The binder covers a mostly hydrophobic stretch of HypC, a protein that helps bacteria assemble hydrogenases. This surface runs across several strands and loops and onto a helix, with acidic side chains around its rim.

Target sequence: MLPHDHPATCRGGPTRIMCLAIPMQITRIDGDTARAASRGIERDIDLMLVQDQDIALGDFVIVHVGYALQRLDPEEALATWQLLDEMDEGALGHA

Starting minibinder, 84 residues: QIEIVIRIFERVKNNLEKKIKVVLNAKKGKGGEEKKKHSKLFKKFKSDEALKKLKSLLKSLDDFLDFLKALEKKKKKKKKKKNN

Here is the predicted structure of the unmutated complex.
Amino acid sequence: MLPHDHPATCRGGPTRIMCLAIPMQITRIDGDTARAASRGIERDIDLMLVQDQDIALGDFVIVHVGYALQRLDPEEALATWQLLDEMDEGALGHA
Amino acid sequence: QIEIVIRIFERVKNNLEKKIKVVLNAKKGKGGEEKKKHSKLFKKFKSDEALKKLKSLLKSLDDFLDFLKALEKKKKKKKKKKNN
């Protein structure tokens, strides 16, 4: 369920990227699930798809549809955030 | 930097493909060592509905990768144009 009134917060073009996958930081681990945060967004996520990657507190992961899909180094998470920010500024901040 | 992100999502796609393959192989045959190794994964995703969700995730990632690669081409063209 989308958090906004509109049926699709992921409008056409670059906003679809924001709905696909974002990097998040692990803030709590509880077995096969975790709490993760990114830029004011917090959510519970499932670690089942990355259980072979030794996820620890403070680690960064790509999250999509409630699943952690890949552990990222801090440099990788930063690069992903920077790219997403560039796309959002181009899409959301029309001139 | 976009090159870094492209490589990240290629790894994500590859990892997900491997996990889908593990589940499918365990479902079809006697996985033996593989089934024991990935028993939680198989138990979680053995249903047809769960597998469909994994395959949907994979398709979404593939589409995103195509978009990123097209974006990378556009950025390189702008750089060359300025260089004259």

All structures and effects described here were computed by structure prediction, not measured.

At the start, binder helix 1 reached from the target's helix across its strands. Helix 2 placed F45 against target M48, L49 and Y67, and helix 3 stretched from target L49 to M87. Each variant was made from the best design so far, called the parent.

## Variant 1

The K19F+L68N+L71K variant was built from the starting design and was predicted to be the weaker binder. K19 had formed a salt bridge with target D52 and a hydrogen bond to the backbone of target L49, whereas phenylalanine kept only the packing against L49. K71 lost the leucine's contact with target M87, and N68 made no lasting contact. Either end of the interface could have been responsible.

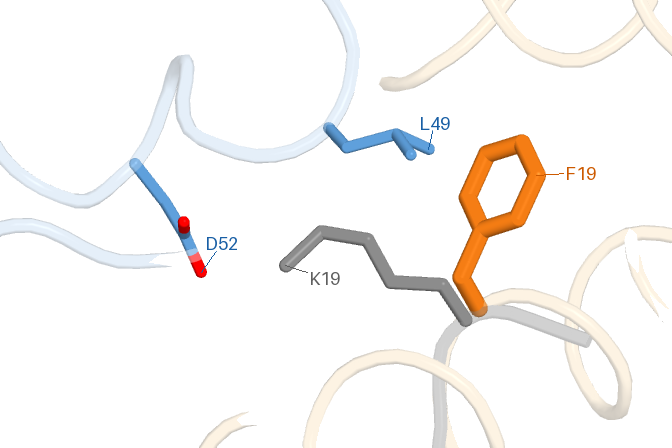
K19F beside target L49 and D52, with the old side chain gray, the new one orange and target residues blue. Dashes in these pictures mark polar contacts in a single prediction; the description keeps to bonds found in a majority of the models.

## Variant 2

There was reason to expect that L41F+F45T+L68M made binding weaker. Threonine reached none of the three target residues that F45 had covered, and helix 2 also lost its salt bridges to target D32 and D46. F41 found no stable partner. M68 settled against target L83, apparently too little to offset a loosened helix 2.

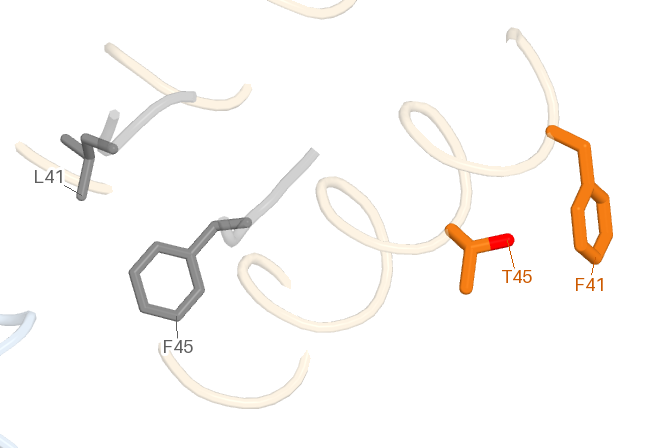
F45T and L41F, with the old binder superimposed on the new pose.

## Variant 3

For I4F+S60D, the computed verdict was beneficial. I4 had touched only target A79, while the larger ring also lay against target E75 and E76. Where S60 had merely grazed target H64, aspartate packed against it and formed a hydrogen bond, a natural pairing for a carboxylate and a histidine. Either replacement could have helped, and both went into the new parent.

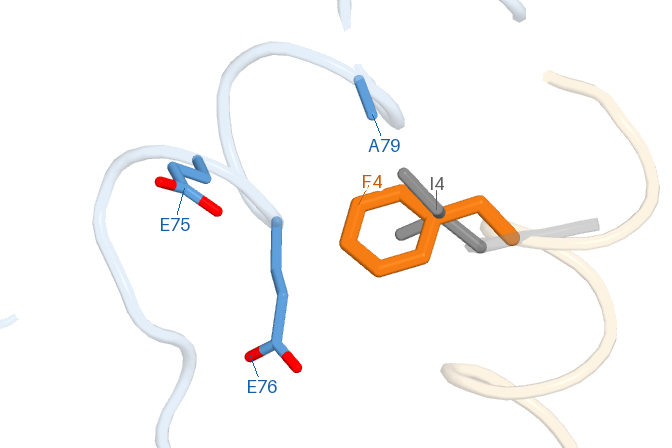
I4F with target E75, E76 and A79.

## Variant 4

With L16Q+F45N+L54F, the binder was predicted to bind more weakly than the parent. Q16 gained a hydrogen bond to the backbone of target L69, and F54 rested on target L49 as the leucine had. However, the small, polar N45 abandoned the hydrophobic patch under F45, and N15 lost two hydrogen bonds to the target backbone. Those losses probably outweighed the gain.

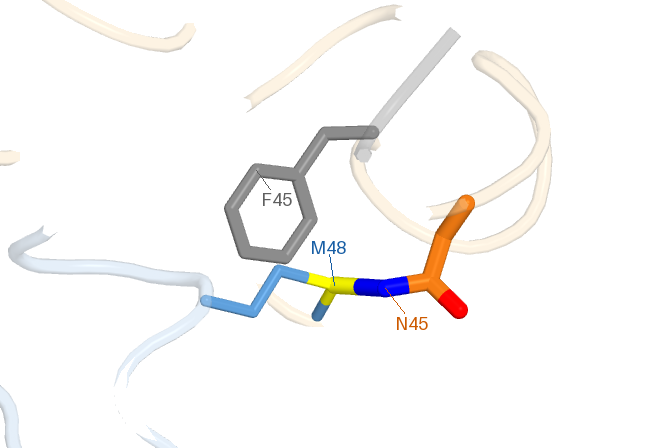
F45N near target M48, with the old binder superimposed on the new pose.

## Variant 5

R11Y+K19F+L57M left modelled affinity diminished. M57 extended the leucine's contacts to target Y67 and L69, but the two aromatic replacements removed salt bridges to target E76 and D52, along with hydrogen bonds to the backbone of target R71 and L49. The rings offered only packing in return, which seems a poor trade along an acidic rim.

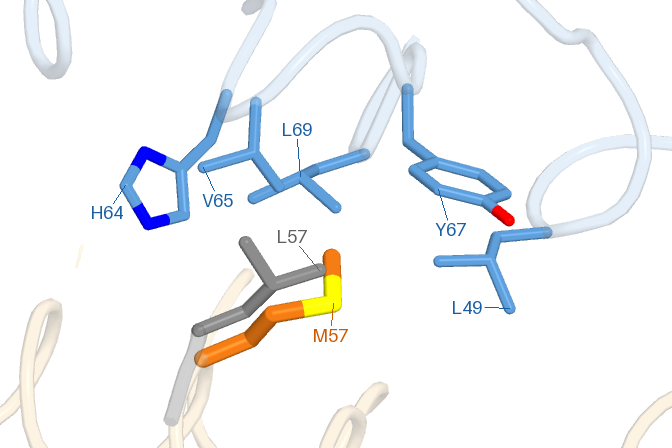
L57M among target L49, H64, V65, Y67 and L69.

## Variant 6

Taken as a set, K40R+F64Q+F67M appeared to favor binding in the prediction. Both phenylalanines had leaned on target M18 and M87. Q64 instead lay against target L20 and A21 and hydrogen-bonded to the latter's backbone, something a phenyl ring cannot do. The flexible M67 spanned target L20 and M87, and R40 preserved the salt bridge to target D32. A better fit to this loop may explain the gain, and all three replacements were carried forward.

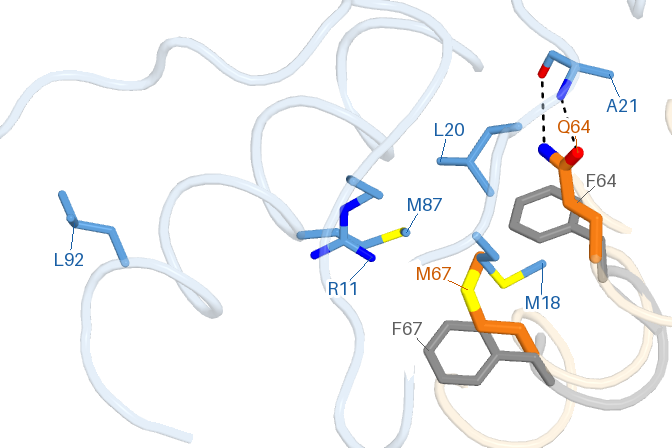
F64Q and F67M with nearby target residues, including M18, L20, A21 and M87.

## Variant 7

Built from this new parent, V5L+L61F+Q64R was the weaker binder by prediction. R64 gave up the backbone hydrogen bond and brought a positive charge close to target R16. L5 only brushed the target helix on which valine had sat snugly. F61 widened its contacts, but charge repulsion and a poorer fit at position 5 plausibly counted for more.

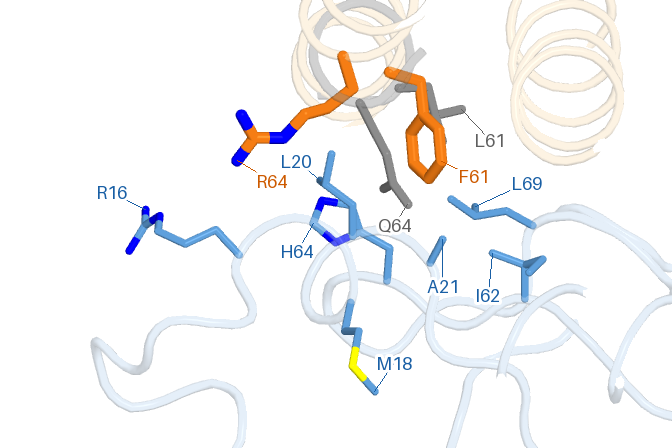
Q64R and L61F with nearby target residues, including R16, L20, A21, H64 and L69.

## Variant 8

K44R+K53L was expected to make binding neither stronger nor weaker. Arginine kept the lysine's salt bridge to target D46 and its contact with target M48, adding a hydrogen bond to target Y67. L53 lay on that tyrosine just as K53 had. The new side chains largely repeated the work of the old, and the parent stayed unchanged.

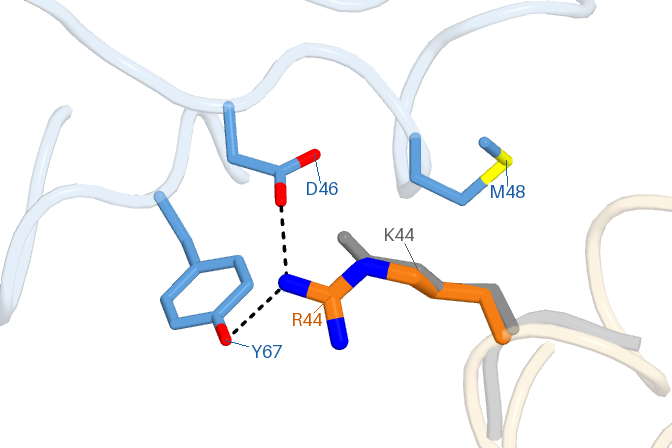
K44R with target D46, M48 and Y67.

## Variant 9

The prediction judged I8Y+R11N+Q64W detrimental. Y8 and W64 both touched more of the target than their predecessors, and Y8 added backbone hydrogen bonds. Yet N11 lost the salt bridge to target E76, and W64 lost the hydrogen bond to target A21. Those particular polar pairings may have been worth more than the extra coverage.

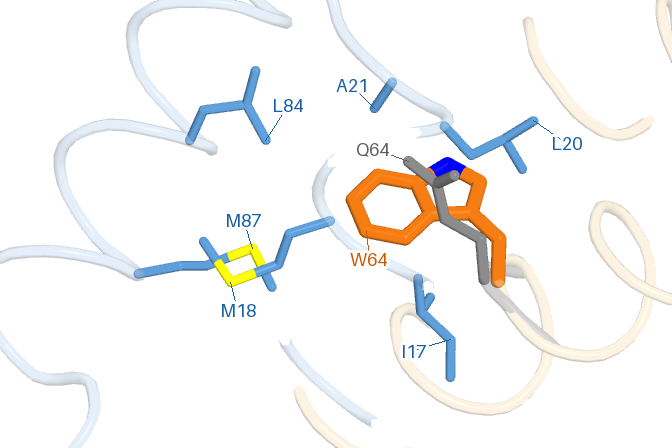
Q64W among target I17, M18, L20, A21, L84 and M87.

## Variant 10

The binder carrying K44G+F45D was computed to bind more weakly than the parent. Neither new residue held on to the target, so the salt bridge to target D46 disappeared along with the packing on target M48, L49 and Y67. Glycine has no side chain to offer, and a charged aspartate is probably ill suited to so oily a patch.

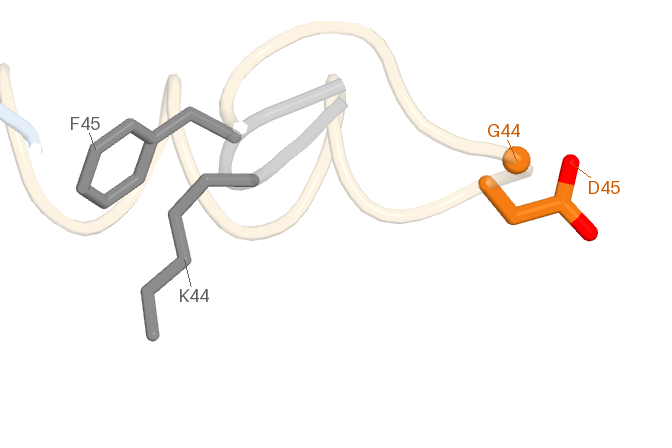
F45D and K44G, with the old binder superimposed on the new pose.

## Variant 11

With K43E+K44R+L71Y, predicted affinity improved over the parent. L71 had touched only target M87, whereas tyrosine covered target L83, E86 and M87 and hydrogen-bonded to the glutamate. Position 43 stayed off the interface, and R44 repeated the lysine's contacts. That makes Y71 the likeliest contributor, though it was never tested alone. All three replacements were kept.

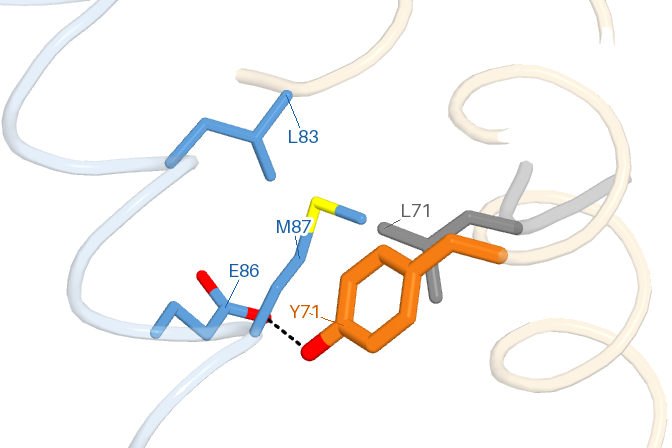
L71Y with target L83, E86 and M87.

## Variant 12

Together, I8P+L57Y+Q64G appeared to disfavor binding in the model. G64 surrendered the glutamine's packing and hydrogen bond at target L20 and A21, although P8 and Y57 each gained a neighbor. Proline and glycine also tend to destabilize helices, so part of the cost may have arisen within the binder itself.

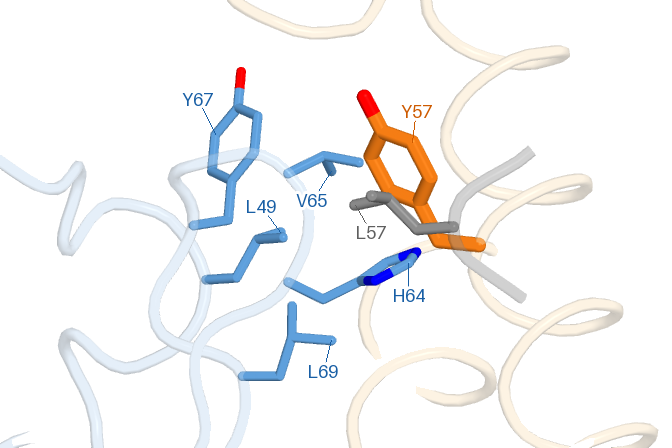
L57Y among target L49, H64, V65, Y67 and L69.

## Variant 13

The F9L+L41W variant came out of the prediction as a weaker binder than its parent. F9 had spanned target I62 on a strand and target T80 on the helix, but the shorter leucine reached only the former. W41 made firmer contact with target M48, while K19 lost its salt bridge to target D52. Either loss could account for the result.

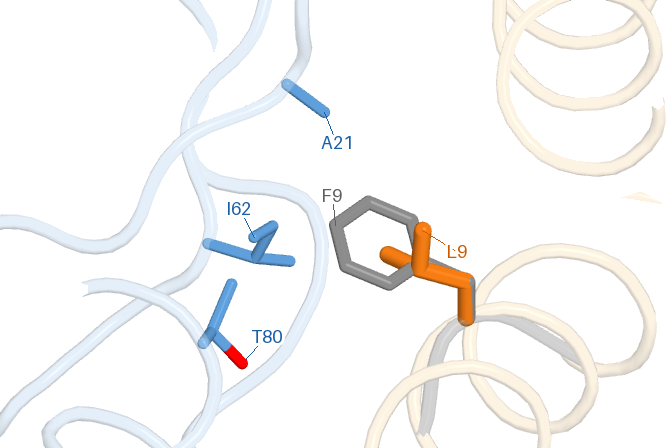
F9L with target A21, I62 and T80.

## Variant 14

There was reason to expect that F9I+K19R+L61Q made binding much weaker. I9 lost target T80 and scarcely reached target I62. R19 reproduced the lysine's contacts, and Q61 still touched target L69, though with a polar amide where leucine had been. Poorer hydrophobic packing is a plausible cause, but the contacts alone do not explain so large a drop.

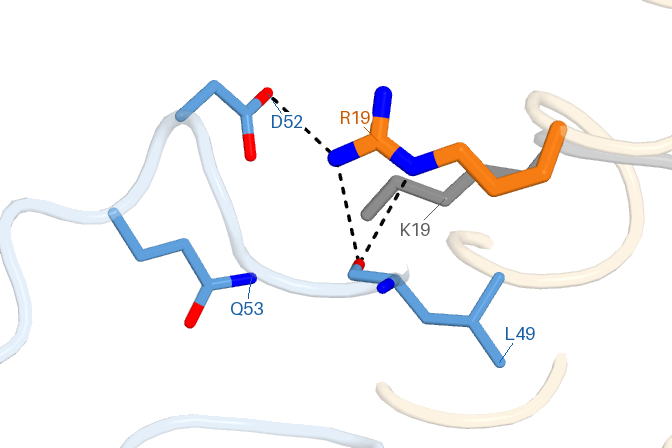
K19R with target L49, D52 and Q53.

## Variant 15

For F9L+F45L+Y71S, the computed verdict was strongly detrimental. One aromatic ring disappeared from each binder helix. L9 and L45 only skimmed target I62 and L49, respectively, and S71 lost hold of the target helix. The salt bridge from K75 to target E86 went too. Weakening three separate footholds at once probably explains the size of the effect.

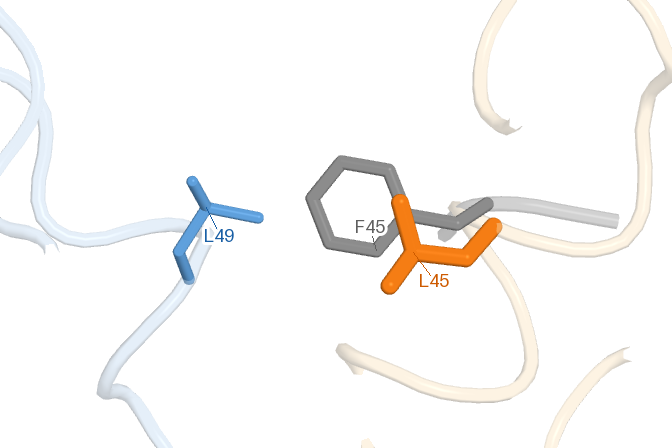
F45L near target L49, with the old binder superimposed on the new pose.

## Variant 16

With I2V+V12T+H38Y, the binder was predicted to bind more strongly than the parent. H38 had made no lasting contact, but the longer tyrosine reached target D52, resting against it and forming a hydrogen bond. T12 retained the valine's contacts with target L69 and Q70 and added target I62, while V2 stayed on target L83. Credit cannot be divided among the three, and all passed into the new parent.

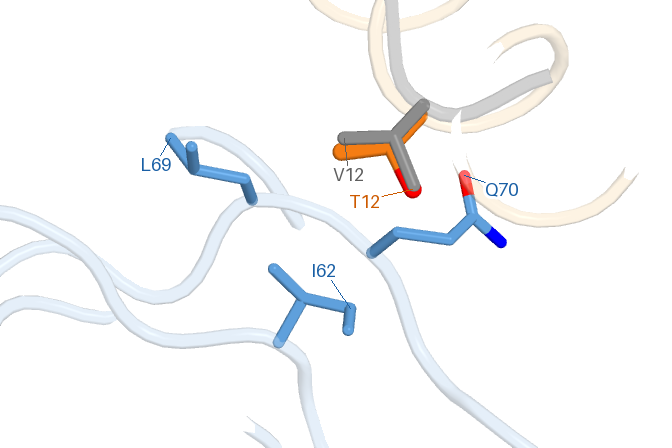
V12T with target I62, L69 and Q70.

## Variant 17

V5T+N15L+L54Y lowered the modelled affinity relative to the parent. N15 had hydrogen-bonded to target Q53 and to the backbone of target L49 and L69. A leucine side chain can make none of those bonds, which is the likeliest explanation. T5 also lost touch with target A79, and Y54 simply kept the contact with target L49.

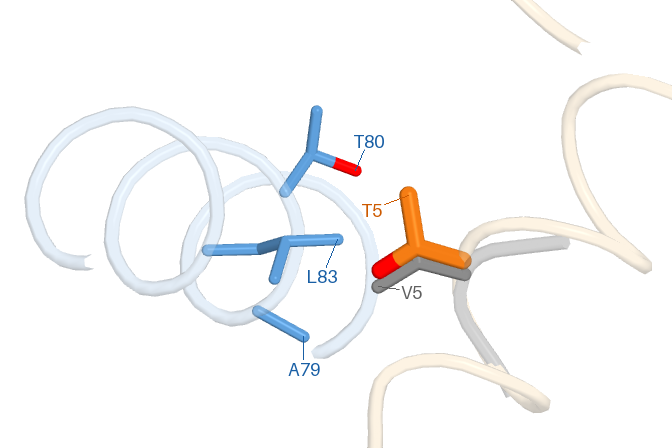
V5T with target A79, T80 and L83.

## Variant 18

Taken together, R11S+Y38N+F45L appeared to disfavor binding heavily in the prediction. Each replacement shortened a side chain. S11 lost the salt bridge to target E76 and the bond to the backbone of target R71, N38 no longer reached target D52, and L45 held only target M48. The losses probably compounded one another.

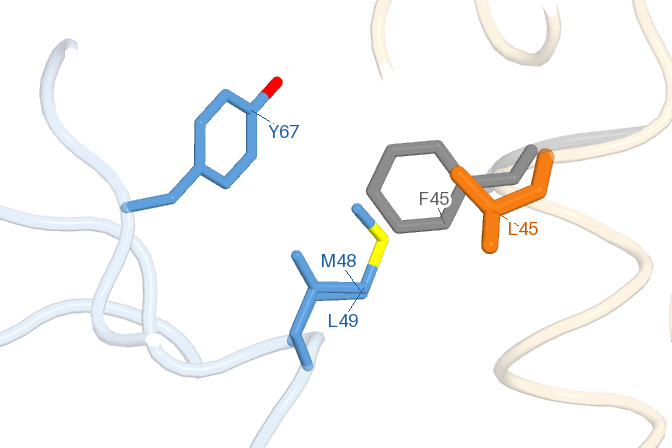
F45L with target M48, L49 and Y67.

## What the predictions favor

The best design was variant 16, predicted to bind far better than the start. It carried I2V+I4F+V12T+H38Y+K40R+K43E+K44R+S60D+F64Q+F67M+L71Y.

Final sequence: QVEFVIRIFERTKNNLEKKIKVVLNAKKGKGGEEKKKYSRLFERFKSDEALKKLKSLLKDLDDQLDMLKAYEKKKKKKKKKKNN

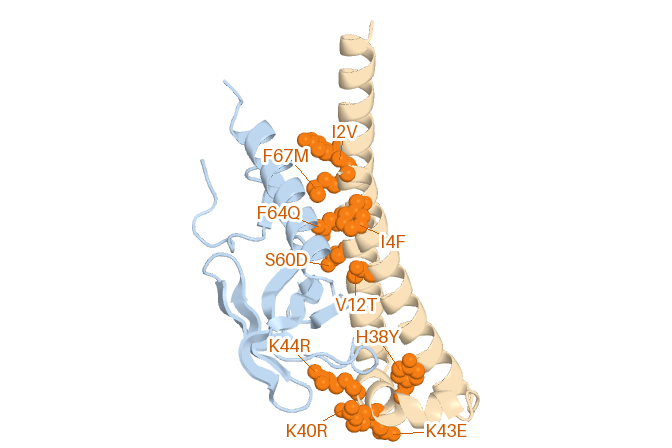
The final complex, with the target pale blue, the binder pale orange and side chains that differ from the start as orange spheres.

Its interface was modelled with confidence, although replacements always came in groups, so individual roles remain inferences. The predictions favor an aromatic anchor on each binder helix: F9 against target A21, I62 and T80; F45 on target M48, L49 and Y67; and Y71 along target L83, E86 and M87. Aliphatic V5 and L61 supply further packing.

Around that core, they favor positive side chains at binder positions 11, 19, 40 and 44, facing target E76, D52, D32 and D46, respectively. They also favor well-placed hydrogen bonds: the amides of N15 and Q64 to the target backbone, D60 to target H64, and Y38 to target D52.

The changes to avoid, by the same predictions, are shrinking the aromatic anchors, trading salt bridges or backbone hydrogen bonds for bulk, placing positive charge near target R16, and putting proline or glycine into the contacting helices.